The target is a DUF4351 domain-containing protein from Frigoriglobus tundricola.

Target sequence: MTMEDSTTYQEIFEKGVQMGLEKRMAQENRQLYQKVLLRQGTKRFGDPTPEIAAALEQITDLNRLDHLAERMLDATGWEDLLRSE

Starting nanobody, numbered sequentially along the chain: QVQLVESGGGSVQAGGSLRLSCAASGRLSIGAALAWFRQAPGKERENVAVIMWAGGSTYYAESVKGRFTISRDNAKNTVYLQMNSLKPEDTAVYYCAARRIVEGGIYNPNYYEYWGQGTQVTVSS

A model of the two together, with the target as the first chain:
């Protein structure tokens, strides 16, 4: 293994670690939004049906989730909330 | 819109400590991140530390790990950078930055939408 080969392995490894961290951050944000929406919605609207809970879990777009978090302030029910765009 | 105001910069001897504050005005989303960047003369702006606003997870540049601590006070809408064991190499203008939603690229200054004016930190030998 040459010095150049060793440096190349370090660069590939470090890039892979950084990409993994970024994926975990996005995943953690999605999960946090979903947890907050579920908690606040349950407090305001009562327990979701399994169908509503599944629909929440399927929303992975962070901008959509952020919009729903804003809408939680004035939504009138689970169906009203999830119909929001 | 988010506005960011840094404070706490100054001059200190090597080995000393400083604490920077970044007060945010405006609404920070659940998915937001706040970060400290720094820029030394003749060098590119580089990430120092990142904190996820709601979740509180923290991330550090390798050069400051163990010496700097980023933290937040959500009630005051404020982020802090505790800088210990300062070295002359830490001399830079320090900037607070924020982005609305993190999907990746947390170390890249181009992904941060809001910036403070910066505060000078000078560490003398």
């Amino acid at each position: 293994m040459t010095m150049e080969d060793s440096t190349t392995y370090q660069e590939i490894f470090e890039k892979g670690v950084q990409m993994g961290l970024e994926k975990r951050m996005a995943q953690e944000n999605r999960q946090l939004y979903q947890k907050v929406l579920l908690r606040q919605g349950t407090k305001r609207f009562g327990d979701p049906t399994p169908e509503i809970a599944a629909a929440l879990e399927q929303i992975t777009d962070l901008n959509r989730l952020d919009h729903l978090a804003e809408r939680m302030l004035d939504a009138t029910g689970w169906e009203d909330l999830l119909r929001s765009e | 819109q988010v506005q960011l105001v840094e404070s706490g910069g100054g001059s200190v001897q090597a080995g000393g400590s400083l604490r920077l504050s970044c007060a945010a005005s405006g609404r920070l989303s659940i998915g937001a991140a706040l970060a400290w960047f720094r820029q030394a003369p003749g060098k590119e702006r580089e990430n120092v530390a990142v904190i996820m606003w709601a979740g509180g997870s923290t991330y550090y540049a390798e050069s400051v790990k163990g010496r700097f601590t980023i933290s937040r006070d959500n009630a005051k809408n404020t982020v802090y950078l505790q800088m210990n064991s300062l070295k002359p190499e830490d001399t830079a203008v320090y900037y607070c930055a924020a982005r609305r939603i993190v999907e990746g690229g947390i170390y890249n200054p181009n992904y941060y939408e809001y910036w403070g004016q910066g505060t000078q930190v000078t560490v003398s030998s």

All structures and binding outcomes here are computational predictions rather than measurements.

Round 1 tries I106M in CDR3, where the isoleucine rests on target M25. Built from the starting design, the variant is predicted to bind neither more nor less strongly. Methionine keeps that contact and also reaches target E22, apparently an even trade between nonpolar side chains. The starting design remains the parent.

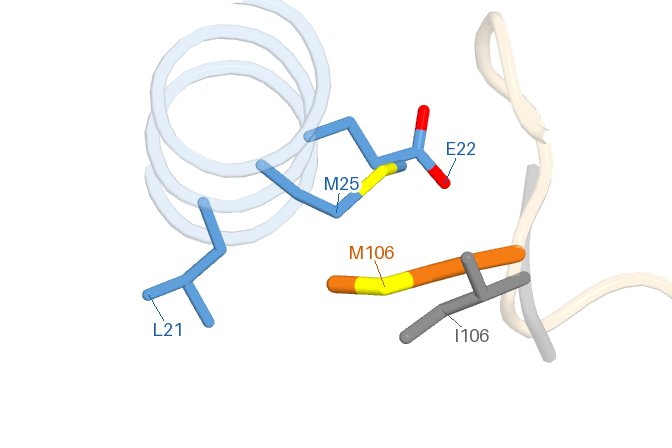
I106M by target L21, E22 and M25, with the old side chain gray, the new one orange and target residues blue. Dashes in these pictures mark polar contacts in a single prediction; a bond that most other predictions lack is treated as absent in the text.

Round 2 pairs G31L in CDR1 with Y59W in CDR2. G31 makes backbone hydrogen bonds to target N29 and Y33, and Y59 lies against target M25. Predicted binding after these mutations is greatly reduced. The variant has no reliable pose and is dropped. Either larger side chain could be crowding the interface.

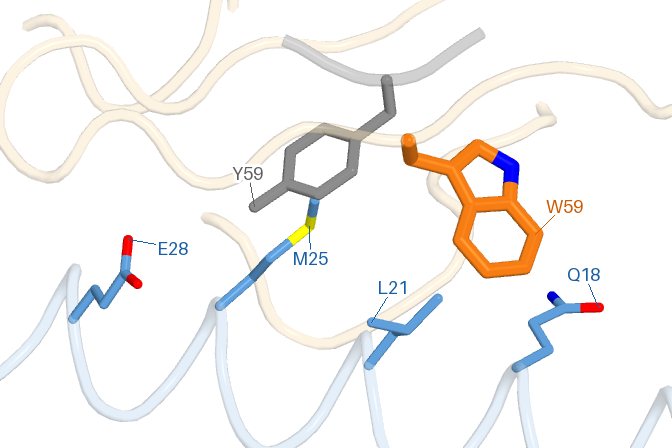
Y59W with target Q18, L21, M25 and E28.

Round 3 combines G55R, at a CDR2 glycine that grazes target L32, with I101L, at a CDR3 residue touching target L62, N63 and D66. In this binder, the pair does not appreciably alter predicted binding. R55 forms a salt bridge with target E28, and L101 adds target Y33 to its contacts. Extra contacts evidently need not pay off, and neither mutation is kept.

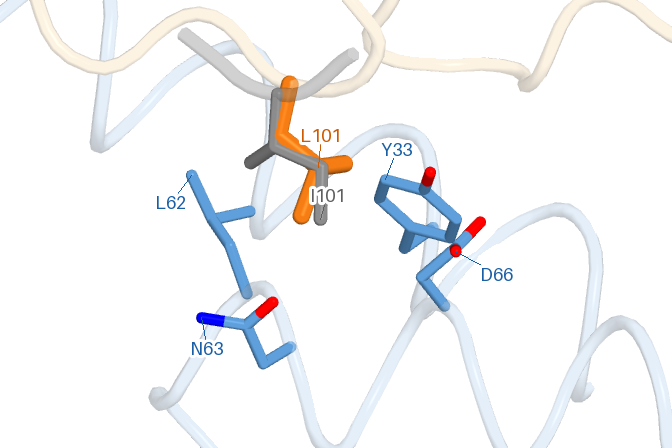
I101L with target Y33, L62, N63 and D66.

Round 4 tests G31Q alone, at the glycine whose backbone bonds to target N29 and Y33. It appears to impair predicted binding, so G31 stays. No convincing pose emerges. Glycine's lack of a side chain may be what lets the loop approach the target helix closely.

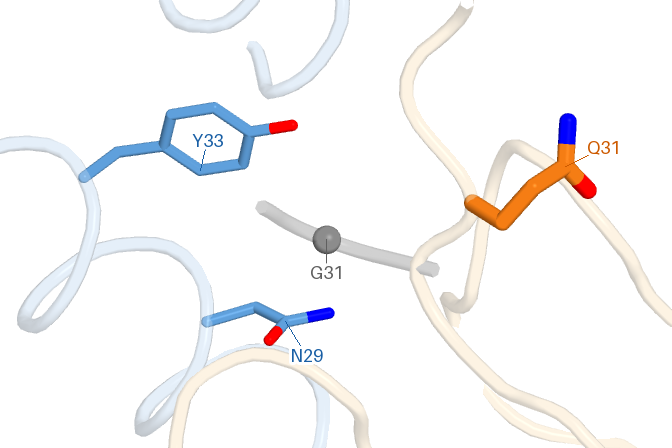
G31Q laid onto the parent's pose, by target N29 and Y33.

Round 5 is M52N in CDR2, where the methionine only brushes target N29. Against the target, it makes for a better predicted binder and becomes the parent. N52 sits against target M25 and hydrogen bonds to its backbone, as well as to target E28 and N29. A short amide that both donates and accepts hydrogen bonds probably suits this polar spot. Elsewhere, I106 gains contact with target E22, while I101 loses target N63 and V102 loses its backbone bond to target N29.

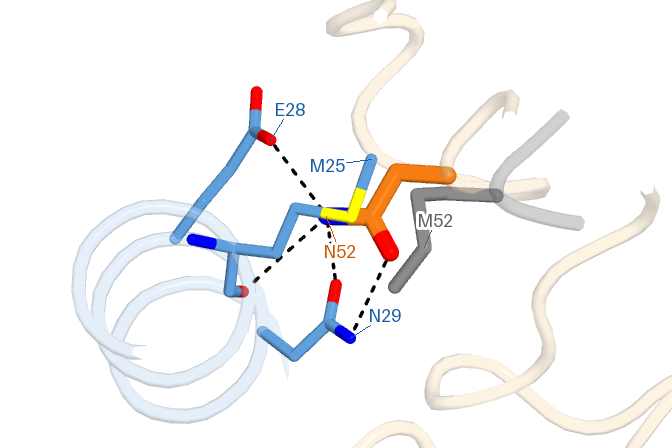
M52N with target M25, E28 and N29.

Round 6 brings S29G in CDR1 and Y59K. The serine lightly touches target Y33 and D66, and the tyrosine now leans on target L21. Built from the new parent, this variant is the weaker binder in the prediction and is set aside. G29 has no lasting target contact, while K59 still meets target L21. A looser loop or the loss of the aromatic ring could be responsible.

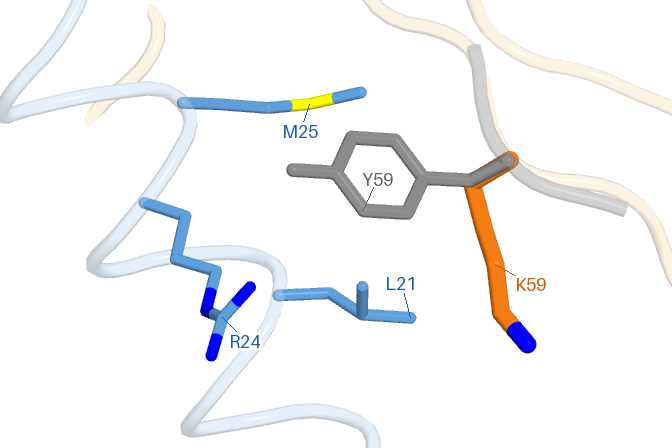
Y59K with target L21, R24 and M25.

Round 7 tries I106W, with the isoleucine now against target E22 and M25. Predicted binding after this mutation is reduced, so I106 stays. Tryptophan keeps both contacts and adds target L21, but its broad, rigid ring may fit the helix surface less comfortably than an aliphatic chain.

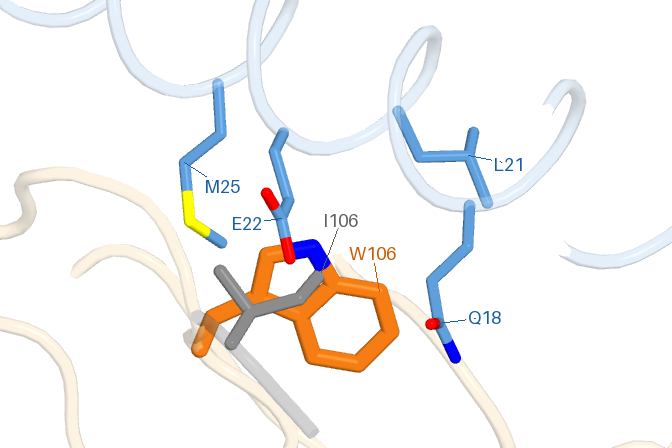
I106W with target Q18, L21, E22 and M25.

Round 8 makes I106V, shortening that same side chain on target E22 and M25. In this binder, it leaves predicted binding about level and is not kept. Valine gives up target M25 but still touches target E22 and bonds to it through the backbone, which may offset the loss.

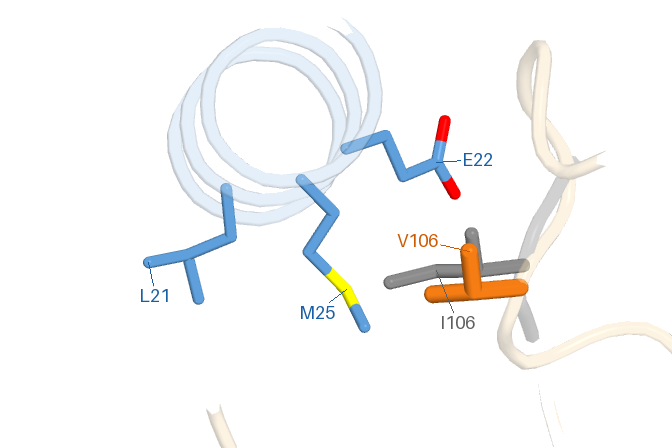
I106V with target L21, E22 and M25.

Round 9 is G105E, at a CDR3 glycine with a backbone hydrogen bond to target E22. It appears to have no effect on predicted binding, and the parent stands. The bond survives, presumably because it needs no particular side chain and the new carboxylate can avoid the target's.

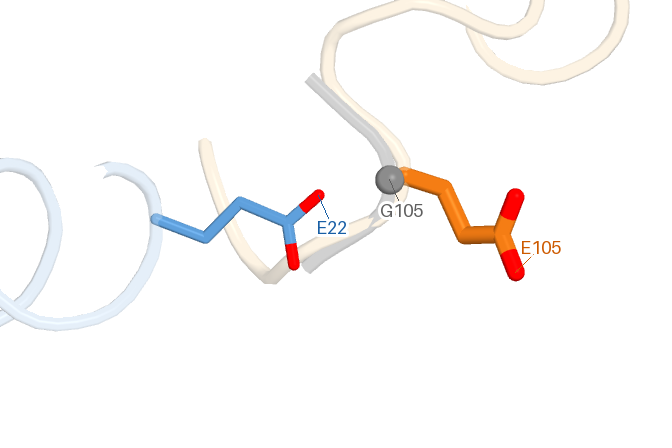
G105E beside target E22.

Round 10 combines G31Y and N52H. G31 bonds to target N29 and Y33, and N52 to target E28, N29 and the M25 backbone. Together they make for a worse predicted binder and are discarded. Y31 contacts target N29, L32 and Y33, but keeps only the backbone bond to N29. H52 holds target E28 and N29 but loses the bond to the M25 backbone. Binder I30 also loses target Y33 and V36, and R100 its bond to target N63, suggesting that one or both rings displace neighboring contacts.

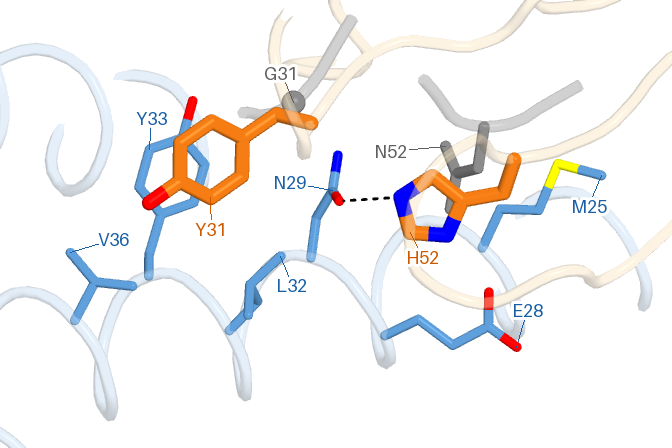
N52H and G31Y with target M25, E28, N29, L32, Y33 and V36.

Round 11 makes A54L and G56D in CDR2, where the old residues skim target L32 and E28, respectively. Relative to the parent, the variant is predicted to be the weaker binder, and it is dropped. L54 still hardly reaches target L32. D56 and S57 gain backbone bonds to target E28, but D56 also puts a negative charge beside that glutamate. Repulsion is a plausible cause, though binder E103 loses a hydrogen bond to target N63 too.

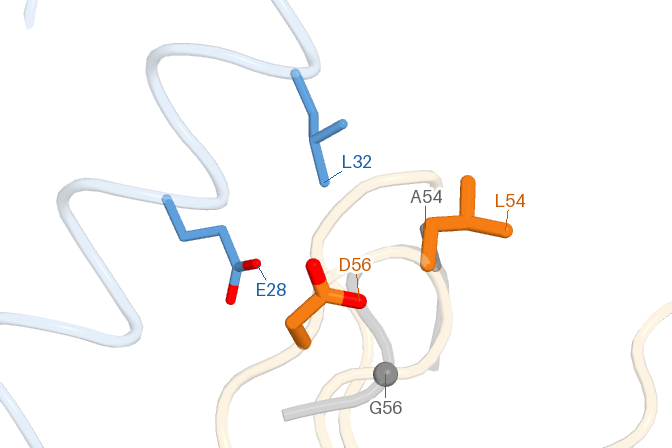
G56D and A54L with target E28 and L32.

Round 12 pairs I30L with G31T. I30 nestles against target L32, Y33 and V36, next to the glycine that bonds to target N29 and Y33. Predicted binding after the pair is sharply reduced, and the parent is retained. The variant cannot be placed with confidence. Losing glycine could explain this, as in round 4, but the leucine may contribute.

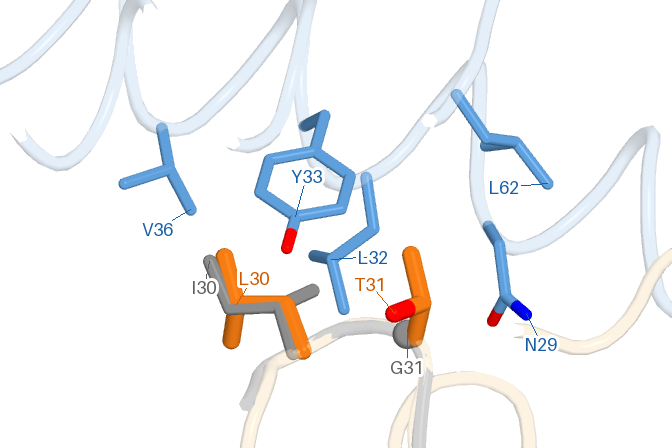
I30L and G31T with target N29, L32, Y33, V36 and L62.

Round 13 combines I106M with Y107V in CDR3. I106 touches target E22 and M25, and Y107 touches target Q18. In this binder, the pair boosts predicted binding and is carried forward. M106 spans target Q18, E22 and M25 and adds a backbone bond to E22, while V107 stays on Q18. Binder S57 and Y59 pick up target M25 and Q18, respectively, although E103 loses its bond to target N63 and framework E62 comes near the like-charged target E14. The smaller valine may let the loop settle, but I106M was neutral alone only in an earlier parent, so neither mutation can claim the gain.

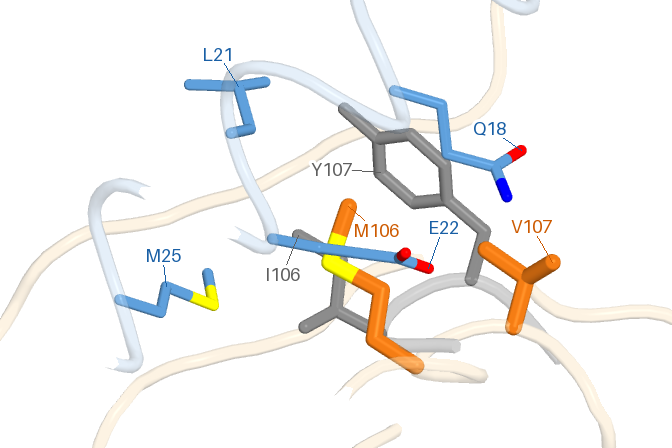
I106M and Y107V with target Q18, L21, E22 and M25.

Round 14 tries S57T in CDR2 and G104A in CDR3. The serine contacts target M25 and hydrogen bonds to target E28, while the glycine is only just in reach of target E22. The pair appears to improve predicted binding, giving a new parent. Both positions keep the same contacts, and Y59 gains a hydrogen bond to target Q18. The added methyl groups might steady the loops, but the contacts do little to explain the result.

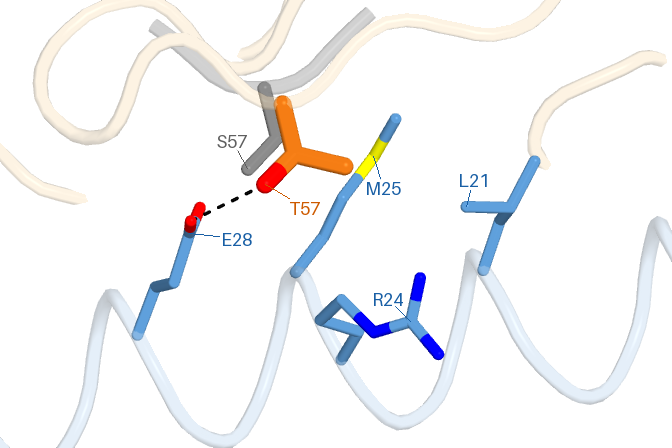
S57T with target L21, R24, M25 and E28.

Round 15 makes G31K and G105F, replacing the glycines that bond through their backbones to target N29 and Y33 and to target E22, respectively. Against the target, they make for a far worse predicted binder and are discarded. There is no dependable pose to inspect. Since G105 tolerated glutamate, position 31 is the likelier cause, though phenylalanine could also interfere.

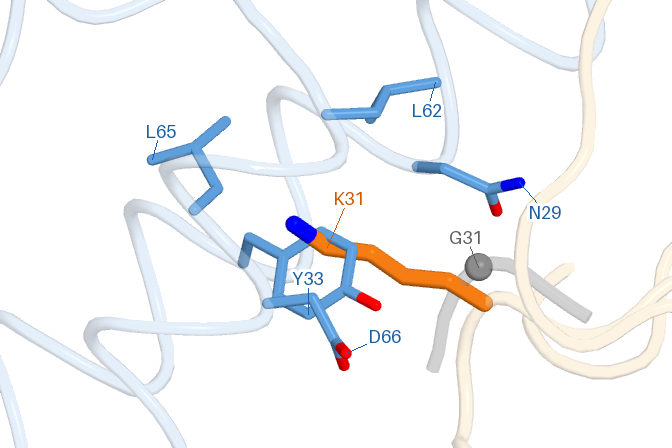
G31K laid onto the parent's pose, with target N29, Y33, L62, L65 and D66.

Round 16 is V102A in CDR3, where the valine rests on target M25. Compared with the parent, the variant is modelled as neither stronger nor weaker, so V102 stays. Alanine only grazes target A26, N29 and L62, while I101 regains target N63. The valine's contact seems dispensable or easily compensated.

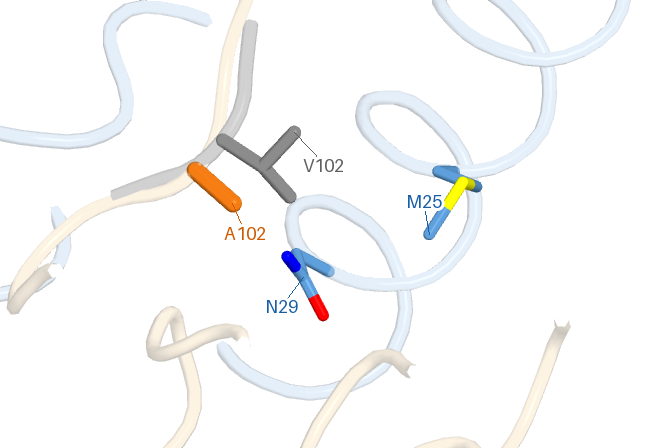
V102A with target M25 and N29.

Round 17 combines I30F, at the residue against target L32, Y33 and V36, with A104Q, at one that scarcely meets target E22. Predicted binding after these mutations is reduced, and neither is kept. F30 loses target L32, while Q104 remains peripheral. A flat ring may fit this hydrophobic patch less well than branched isoleucine, though the glutamine is not ruled out.

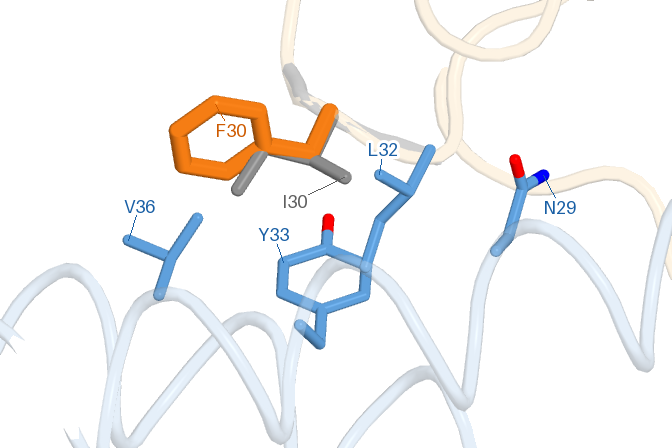
I30F with target N29, L32, Y33 and V36.

Round 18 tests Y59F. The tyrosine lies against target Q18 and L21 and hydrogen bonds to Q18. In this binder, the mutation does not noticeably alter predicted binding, and the parent stands. Phenylalanine keeps both packing contacts without the bond, suggesting that the hydroxyl adds little.

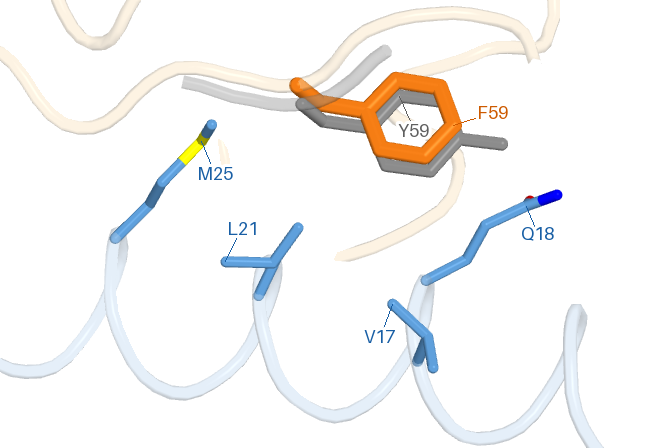
Y59F with target V17, Q18, L21 and M25.

The best design is the round 14 variant, carrying M52N, S57T, G104A, I106M and Y107V. It is predicted to bind far better than the start, with moderate confidence in the modelled interface.

Final sequence: QVQLVESGGGSVQAGGSLRLSCAASGRLSIGAALAWFRQAPGKERENVAVINWAGGTTYYAESVKGRFTISRDNAKNTVYLQMNSLKPEDTAVYYCAARRIVEAGMVNPNYYEYWGQGTQVTVSS

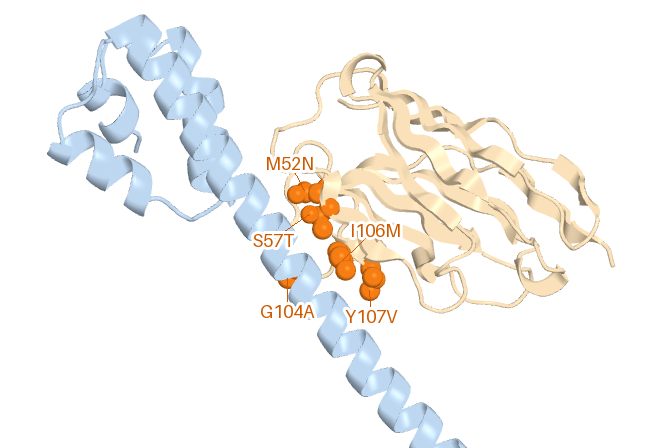
The final complex, with the target pale blue, the binder pale orange and side chains that differ from the start as orange spheres.

The predictions favor a binder that follows the target's helical surface from Q18 to V36 with fairly compact side chains. In CDR1, that means isoleucine at 30 against target L32, Y33 and V36, and glycine at 31 bonding to target N29 and Y33. Every variant that replaces this glycine fares worse, although only G31Q is tested alone.

In CDR2, they favor asparagine at 52, the one gain traced to a single mutation, for hydrogen bonding around target M25, E28 and N29. Threonine fits at 57, and either tyrosine or phenylalanine at 59 covers target Q18 and L21. In CDR3, they favor an aliphatic residue at 106, best as methionine paired with valine at 107, while 102 and 105 allow some variation. Binder R100 holds target N63 and D66 in the model, with I101 and E103 on target L62, though R100 and E103 are never mutated.

The predictions argue against any side chain tried at 31 and against tryptophan at 106. Less firmly, they disfavor large rings at 30 and 52, lysine at 59, and a negative charge at 56 beside target E28.